Biochemist: The target is the subtilisin-like protease fibronectin type-III domain-containing protein from Pentapetalae, perhaps one domain of it, and the starting binder is a nanobody.
Target: MDFTCDSNKNYRVEDFNYPSFSVGIFTAEGNNNITGPTTVKYTRTLTNVGTPATYKVSVPTQTPSVKILVEPKSLSFTRPYEKKTYTVTFVASPMTSRTNSFGRLEWSDGKHIVSSPIAIFWY
Starting design: EVQLVESGGGLVQPGGSLRLSCVGSGRLSRNYVVGWYRQAPGQEPEFLARILLEDKIQYADSVKGRFTISRDLAKSTVYLQMDYLKPEDTAVYYCNAYNVWTKKDAWGQGTQVTVSS

Predicted starting complex, target first:
């Protein structure tokens, strides 16, 4: 985890590792069940701490319950400490309450991988 | 397993207020979804309010605007402030803590709330 920043200086969160994306999906609103997909969008920043490189995103673990869309699919860095943003859109199918889905999002230049854990909870 | 103890129930006149407390024996950290439920005699249990991960809050329509859920993590306590109480709010009120990682529930023993004219 060295490319985005000095991974040796990342803050530790409590006794459990907190996912980079913690996504909550309601299964009902008032007395009515939610029957269609729920869309949630996040913006994040990737920081280059190394040499010029082009990073491509992948989501190597997917379930049919959640579609994960990332834009842009590629980030090119030409300078140290350059920052670029990306968006992640989660399109969650209706699921029963207390369903969980776990995965990760990866940015890679072929040599280095920056991994962001994903946890999705249906309430 | 965390153990839960409810308190703050009692007899109150219509239009009055009560604050219920739910104290956990261990840490009610952000890993728990903590909520309030009630059951009146001869009725099905009813969801009232819950605090989700990242402090998202959900209320049942029947209590929205009158009840307020809050949490004090340092005291391992979740509160239900109940305002403008009505006779139909009479029930045993239960606290539940659901650990999203283990998928296990803990329930309190309940506290009686009676709203009588």
């Amino acid at each position: 985890m060295d490319f985005t920043c000095d991974s040796n200086k990342n803050y530790r969160v409590e006794d459990f590792n907190y996912p980079s994306f913690s996504v909550g999906i309601f299964t009902a609103e008032g007395n009515n069940n939610i029957t269609g997909p729920t869309t949630v969008k996040y913006t994040r920043t990737l920081t280059n701490v190394g040499t010029p490189a082009t990073y491509k995103v992948s989501v190597p673990t997917q379930t049919p319950s959640v579609k994960i869309l990332v834009e842009p699919k590629s980030l090119s860095f030409t300078r140290p400490y350059e920052k670029k943003t990306y968006t992640v859109t989660f399109v969650a199918s209706p699921m029963t309450s207390r369903t969980n889905s776990f995965g990760r999002l990866e940015w890679s230049d072929g040599k280095h991988i920056v991994s962001s854990p994903i946890a999705i909870f249906w309430y | 397993e965390v153990q839960l103890v409810e308190s703050g129930g009692g007899l109150v006149q219509p239009g009055g207020s009560l604050r219920l407390s739910c104290v956990g024996s261990g840490r009610l950290s952000r890993n728990y979804v903590v909520g309030w439920y009630r059951q009146a005699p001869g009725q099905e249990p009813e969801f009232l309010a819950r605090i989700l991960l990242e402090d998202k809050i959900q209320y049942a329509d029947s209590v929205k605007g009158r009840f307020t859920i809050s949490r004090d993590l340092a005291k391992s306590t979740v509160y239900l402030q109940m305002d403008y109480l009505k006779p139909e709010d009479t029930a045993v009120y239960y606290c539940n803590a659901y650990n999203v990682w283990t998928k296990k529930d803990a329930w309190g023993q309940g506290t009686q709330v009676t709203v009588s004219s």
Every structure here is a computed model, and every change in binding is a prediction, not a measurement.

Biochemist: Counting residues sequentially along each chain, take Y to R at position 98, in the binder's CDR3. What did Y98 touch?

Structural biologist: That can't be said, because the starting design has no reliable modelled pose. The mutation is predicted to be deleterious, so Y98 stays. R98 has no dependable pose either, so the contacts offer no explanation.

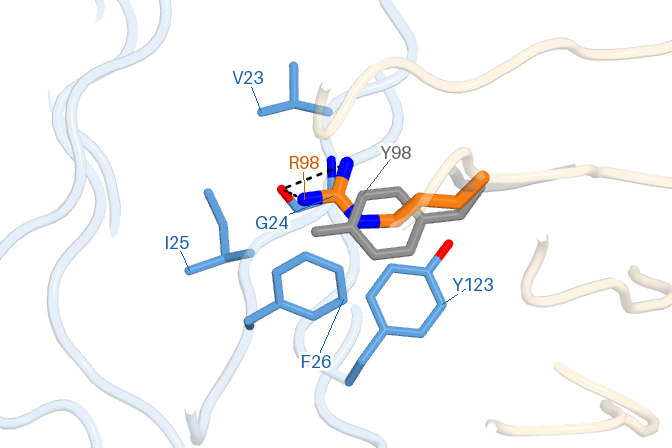
Y98R, old side chain gray and new one orange, with target residues V23, G24, I25, F26 and Y123 in blue; the old binder is laid onto the new pose. In every panel, a dashed line is a polar contact in that particular model; the discussion ignores those that don't recur across predictions.

Biochemist: Next is V to Y at position 33 in CDR1, exchanging a small aliphatic side chain for a large aromatic one.

Structural biologist: V33's contacts are equally unknown at this stage. This variant is predicted to bind worse, and the working design is still the starting one. Y33 gains no trustworthy pose. Its bulk may be a problem, but no modelled contact shows that.

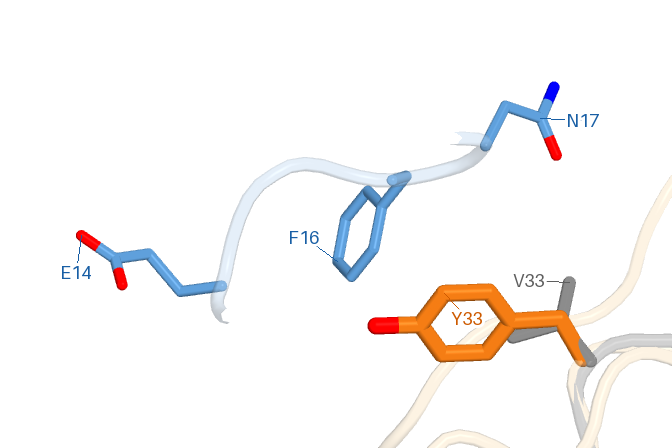
V33Y beside target residues E14, F16 and N17, with the old binder laid onto the new pose.

Biochemist: Now three mutations together: R to K at position 50 and L to F at position 52, both in CDR2, plus K to Q at position 103 in CDR3.

Structural biologist: None of the old residues has a known contact. Together, the three are expected to enhance affinity, and all are carried forward. The model now settles into a confident pose: K50 lies against the target's Y123, F52 rests on G24, F121 and Y123, and Q103's side chain hydrogen-bonds to the backbone of the target's R98. An aromatic ring at 52 plausibly suits the aromatic pair F121 and Y123, though the gain can't be assigned to any one mutation.

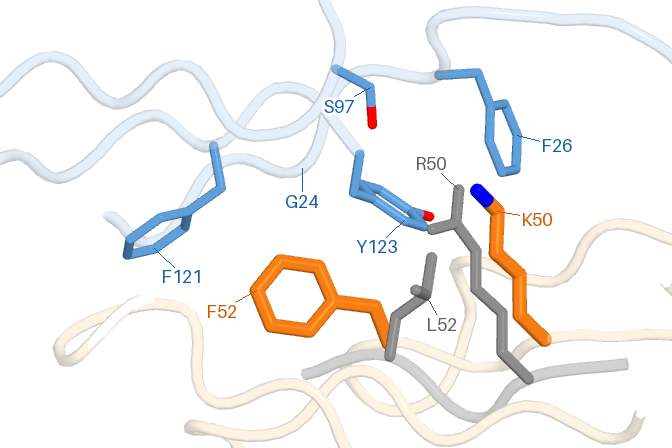
L52F and R50K near target residues G24, F26, S97, F121 and Y123.

Biochemist: With a pose in hand, V33 can be revisited. What about V to I there?

Structural biologist: V33 sits against the target's Y123. Isoleucine is only slightly larger, yet computed binding goes down sharply and the confident pose disappears. V33 is kept. Space beside Y123 may be tight, which would also fit the poorer prediction for tyrosine.

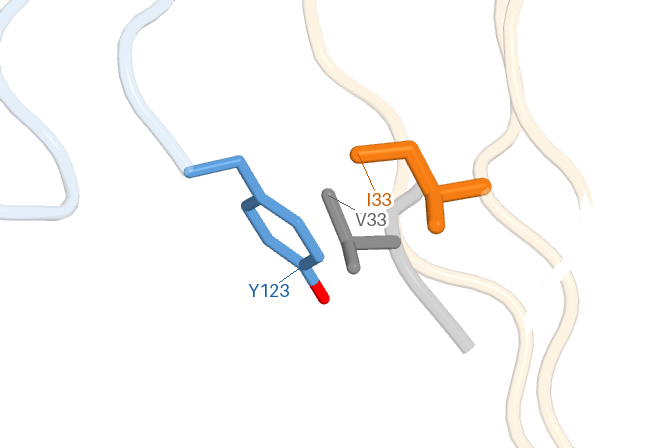
V33I beside target residue Y123.

Biochemist: Consider K to L at position 56 in CDR2, together with Q back to K at position 103.

Structural biologist: K56 touches the target's G24 and Y123, while Q103 holds the backbone of R98. The pair is computed to be favorable, so L56 and K103 join the working design. L56 keeps both of its neighbors, and K103's side chain makes the same hydrogen bond. With the contacts unchanged, they don't explain the gain or divide it between the two.

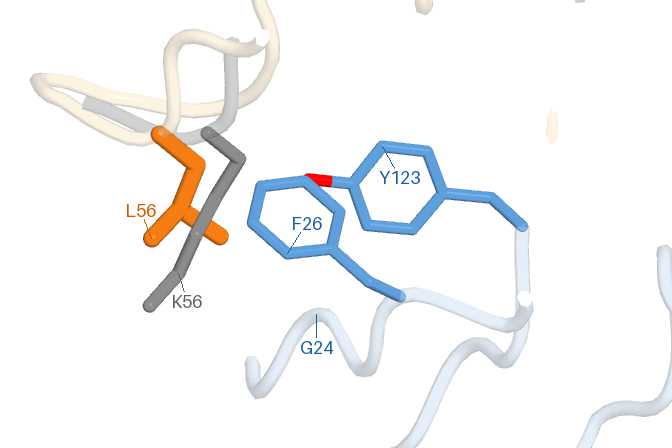
K56L near target residues G24, F26 and Y123.

Biochemist: Then L to P at position 56. Does giving up a flexible side chain cost those contacts with G24 and Y123?

Structural biologist: It does, yet the variant is predicted to bind better, and P56 is carried forward. The pose shifts, leaving P56 with only a marginal contact to the target's F26, while D55 next door gains a hydrogen bond to Y123. Proline's rigidity may help hold the loop in a useful shape.

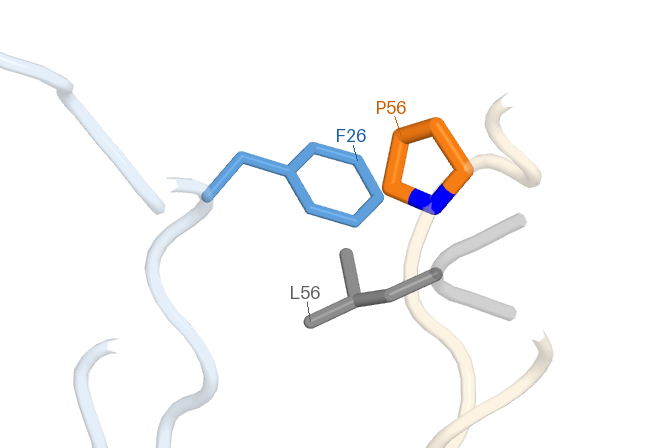
L56P near target residue F26, with the old binder laid onto the new pose.

Biochemist: If P56 touches so little, would V do as well at position 56?

Structural biologist: P56 only grazes F26, but replacing it is expected to reduce affinity greatly. The valine variant loses the confident pose, and P56 stays. Valine lacks proline's ring, so lost rigidity is a reasonable inference.

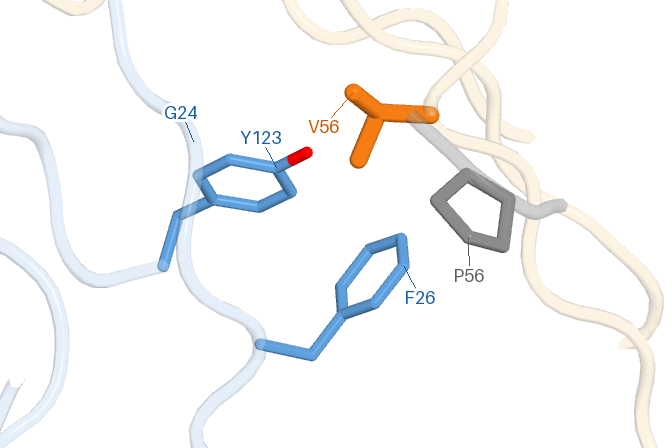
P56V near target residues G24, F26 and Y123.

Biochemist: In CDR3, try D to Y at position 105. What is the aspartate doing?

Structural biologist: It forms a salt bridge with the target's R98. The mutation is computed to be strongly unfavorable, so D105 remains. Y105 has no reliable pose, and a neutral side chain can't replace the negative charge that pairs with R98, which probably accounts for much of the loss.

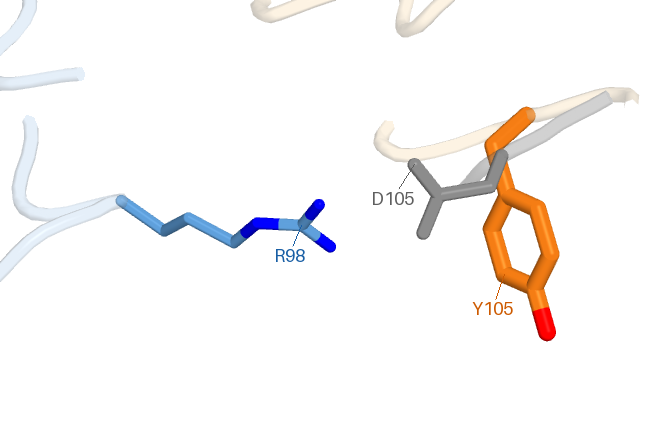
D105Y near target residue R98, with the variant laid onto the earlier design's pose.

Biochemist: What about reversing a charge in CDR2, K to E at position 50?

Structural biologist: K50 rests against the target's Y123. With glutamate there, computed binding falls steeply and the interface can no longer be modelled with confidence. The working design keeps K50. Its positive charge, its length or both may matter; this variant changes both.

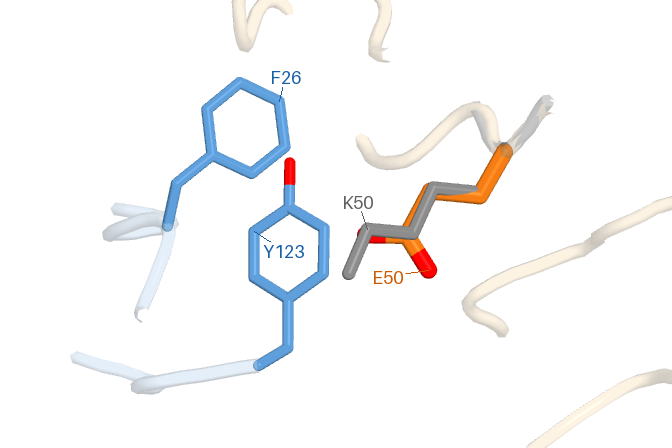
K50E near target residues F26 and Y123, with the variant laid onto the earlier design's pose.

Biochemist: F52 arrived with two other mutations. Does F to L at position 52 test it by itself?

Structural biologist: Yes. F52 covers the target's G24, F121 and Y123, and restoring leucine is predicted to be highly deleterious. L52 has no dependable pose, so F52 stays. Leucine is greasy but not aromatic, which suggests that the flat ring matters against F121 and Y123.

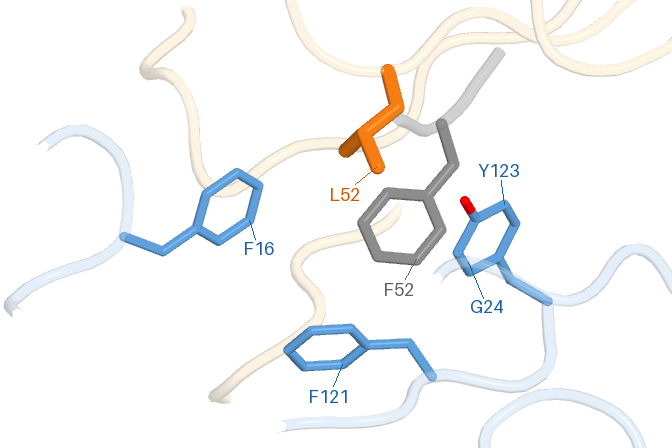
F52L near target residues F16, G24, F121 and Y123.

Biochemist: Could a second mutation compensate? Pair F52L with Q to R at position 58, also in CDR2.

Structural biologist: Q58 lies against the target's F26, and F52 is as before. This variant is also predicted to bind much worse, without a confident pose, and neither mutation is kept. F52L is damaging alone, so R58 evidently doesn't rescue it; whether R58 adds harm is unknown.

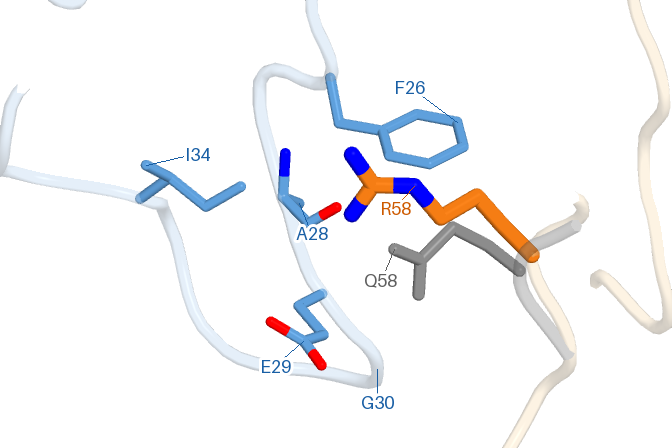
Q58R near target residues F26, A28, E29, G30 and I34, with the variant laid onto the earlier design's pose.

Biochemist: Move to CDR1: S to D at position 29.

Structural biologist: S29 makes only slight contact with the target's E14 and D15. The mutation is predicted to be beneficial, and D29 is carried forward. It has no lasting target contact itself; instead the pose shifts. Framework residue Y37 now hydrogen-bonds to and packs against the target's E29, and F47 touches E29 too. Repulsion between D29 and the acidic E14 and D15 may favor the shift.

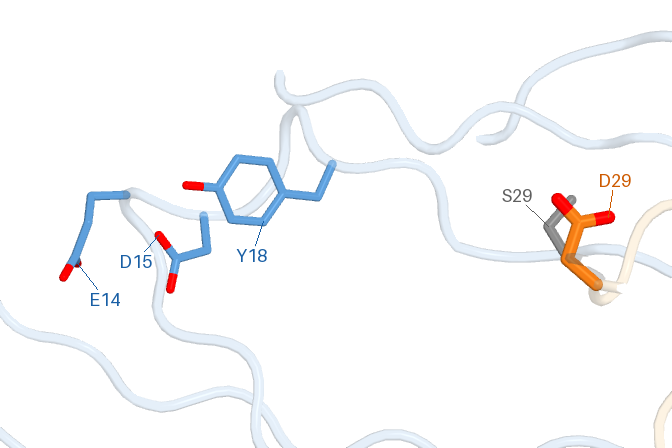
S29D near target residues E14, D15 and Y18.

Biochemist: In this new pose, test K to R at position 50 with W to F at position 101 in CDR3.

Structural biologist: K50 now contacts F26, E29 and Y123 and forms a salt bridge with E29, while W101 covers F102, A119 and F121. The pair is expected to reduce affinity severely, so both old residues stay. R50 keeps only Y123, F101 loses A119, and Y37 and F47 lose E29. Arginine is positive too, so charge alone can't explain this; the lost E29 contacts may contribute, but the two mutations can't be separated.

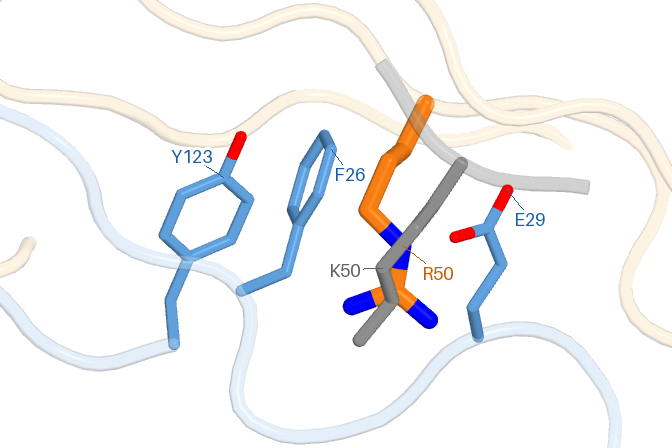
K50R near target residues F26, E29 and Y123.

Biochemist: Another triple: D to Q at position 55 in CDR2, with K to Q at 103 and K to E at 104 in CDR3.

Structural biologist: D55 packs against G24 and Y123 and hydrogen-bonds to Y123; K103 holds the backbone of R98; K104 has no steady contact. Together they are predicted to be neutral, and the working design is unchanged. Q55 keeps only G24, L53 loses V23, Q103 retains its hydrogen bond, and E104 remains uninvolved. The D55 hydrogen bond may be worth little, or another change may offset its loss.

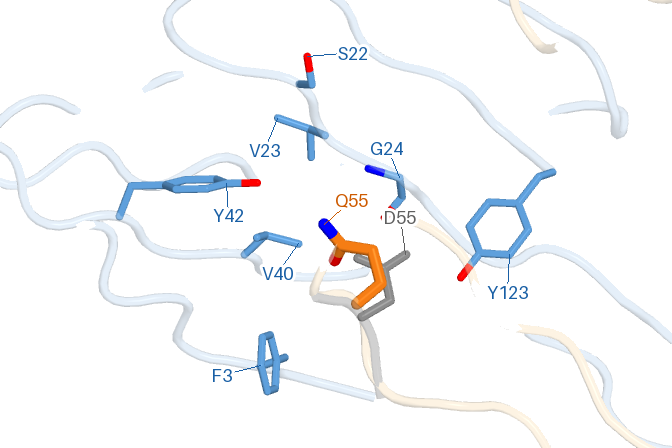
D55Q near target residues F3, S22, V23, G24, V40, Y42 and Y123.

Biochemist: D to V at position 55 alone removes that polar group altogether. Does it matter?

Structural biologist: Hardly: predicted affinity is about the same, and D55 stays. V55 loses the hydrogen bond but touches F3, G24 and Y123. F47 gains F26 and Q58 gains M1, while L53 loses V23. New nonpolar contact plausibly balances the lost polar one.

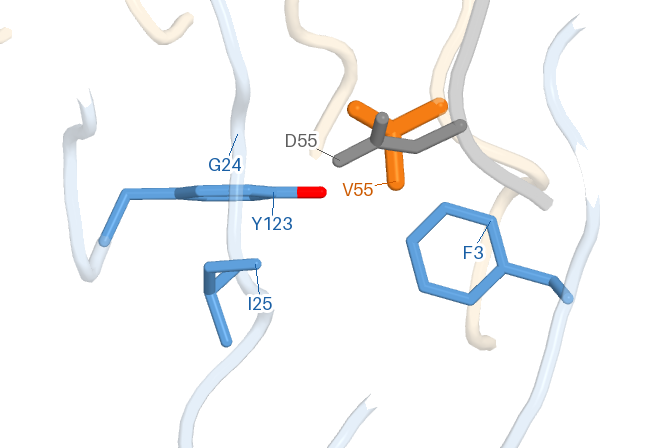
D55V near target residues F3, G24, I25 and Y123.

Biochemist: Now L to H at position 53 in CDR2, with Y to W at 98 and K to W at 103 in CDR3.

Structural biologist: L53 packs on S22 and V23, Y98 on the target's R98, and K103 bonds to that residue's backbone. Computed binding drops dramatically, and none of the three is kept. H53 gains a hydrogen bond to the backbone of S22 but loses V23. W98 adds Y123, and W103 touches R98 and N100, with its own backbone bonding to R98. Elsewhere, K50 loses its packing on E29, D55 its packing on Y123, and Y59 its backbone hydrogen bond to N32. Those losses may matter, but no single mutation can be blamed.

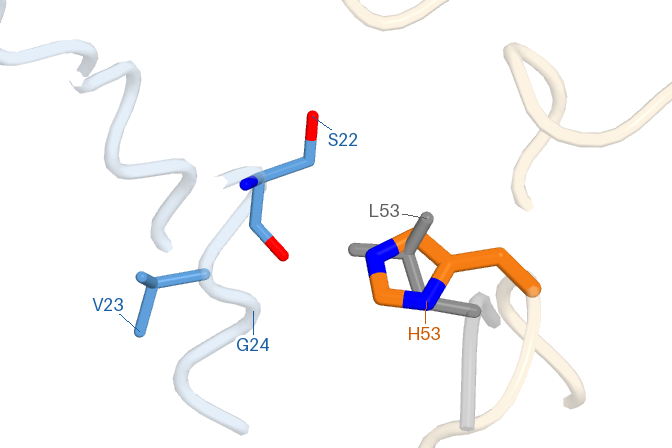
L53H near target residues S22, V23 and G24.

Biochemist: Finally for position 50, K to L: is a greasy chain enough beside F26 and Y123?

Structural biologist: K50 also has its salt bridge with E29, which leucine can't form. The variant is predicted to bind far worse and has no reliable pose, so K50 stays. Losing the charge next to E29 is the likely reason.

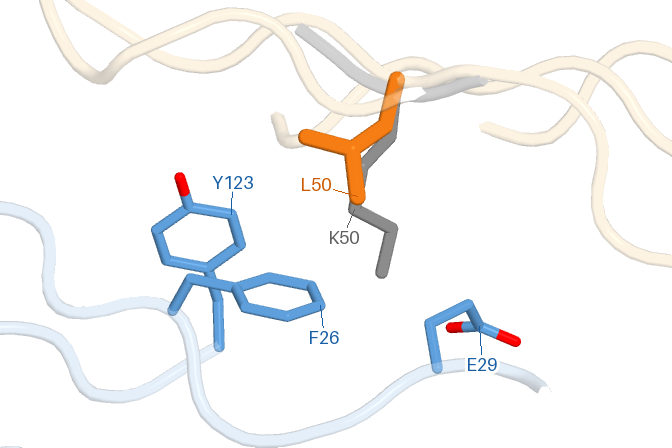
K50L near target residues F26, E29 and Y123, with the variant laid onto the earlier design's pose.

Biochemist: Which design is best overall, then?

Structural biologist: The one completed by S29D. It differs from the start by S29D, R50K, L52F and K56P, and is predicted to bind far better.
Final design: EVQLVESGGGLVQPGGSLRLSCVGSGRLDRNYVVGWYRQAPGQEPEFLAKIFLEDPIQYADSVKGRFTISRDLAKSTVYLQMDYLKPEDTAVYYCNAYNVWTKKDAWGQGTQVTVSS

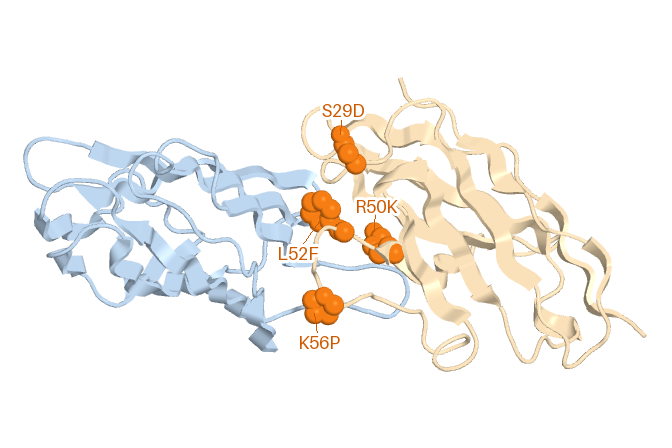
The whole final complex, target pale blue and binder pale orange, with side chains that differ from the start as orange spheres.

Biochemist: What does this target want from a binder?

Structural biologist: The predictions favor an aromatic ring at 52 against F121 and Y123, and a compact valine at 33 beside Y123. Position 50 wants lysine, near F26, Y123 and the acidic E29; glutamate and leucine fail there, and arginine fails alongside W101F. An acid at 105 should be kept to pair with R98. At 56, proline is favored over leucine and valine, probably for its rigidity, and aspartate at 29 helps without a steady contact of its own.

Position 55 is forgiving, since valine is neutral there. At 103, lysine and glutamine both reach R98's backbone. W101 covers F102, A119 and F121, and L53 covers S22 and V23; keeping both is prudent, though neither was tested alone. Y98 is better left than changed to arginine. Above all, avoid bulk at 33, loss of the ring at 52, and loss of the charges at 50 and 105.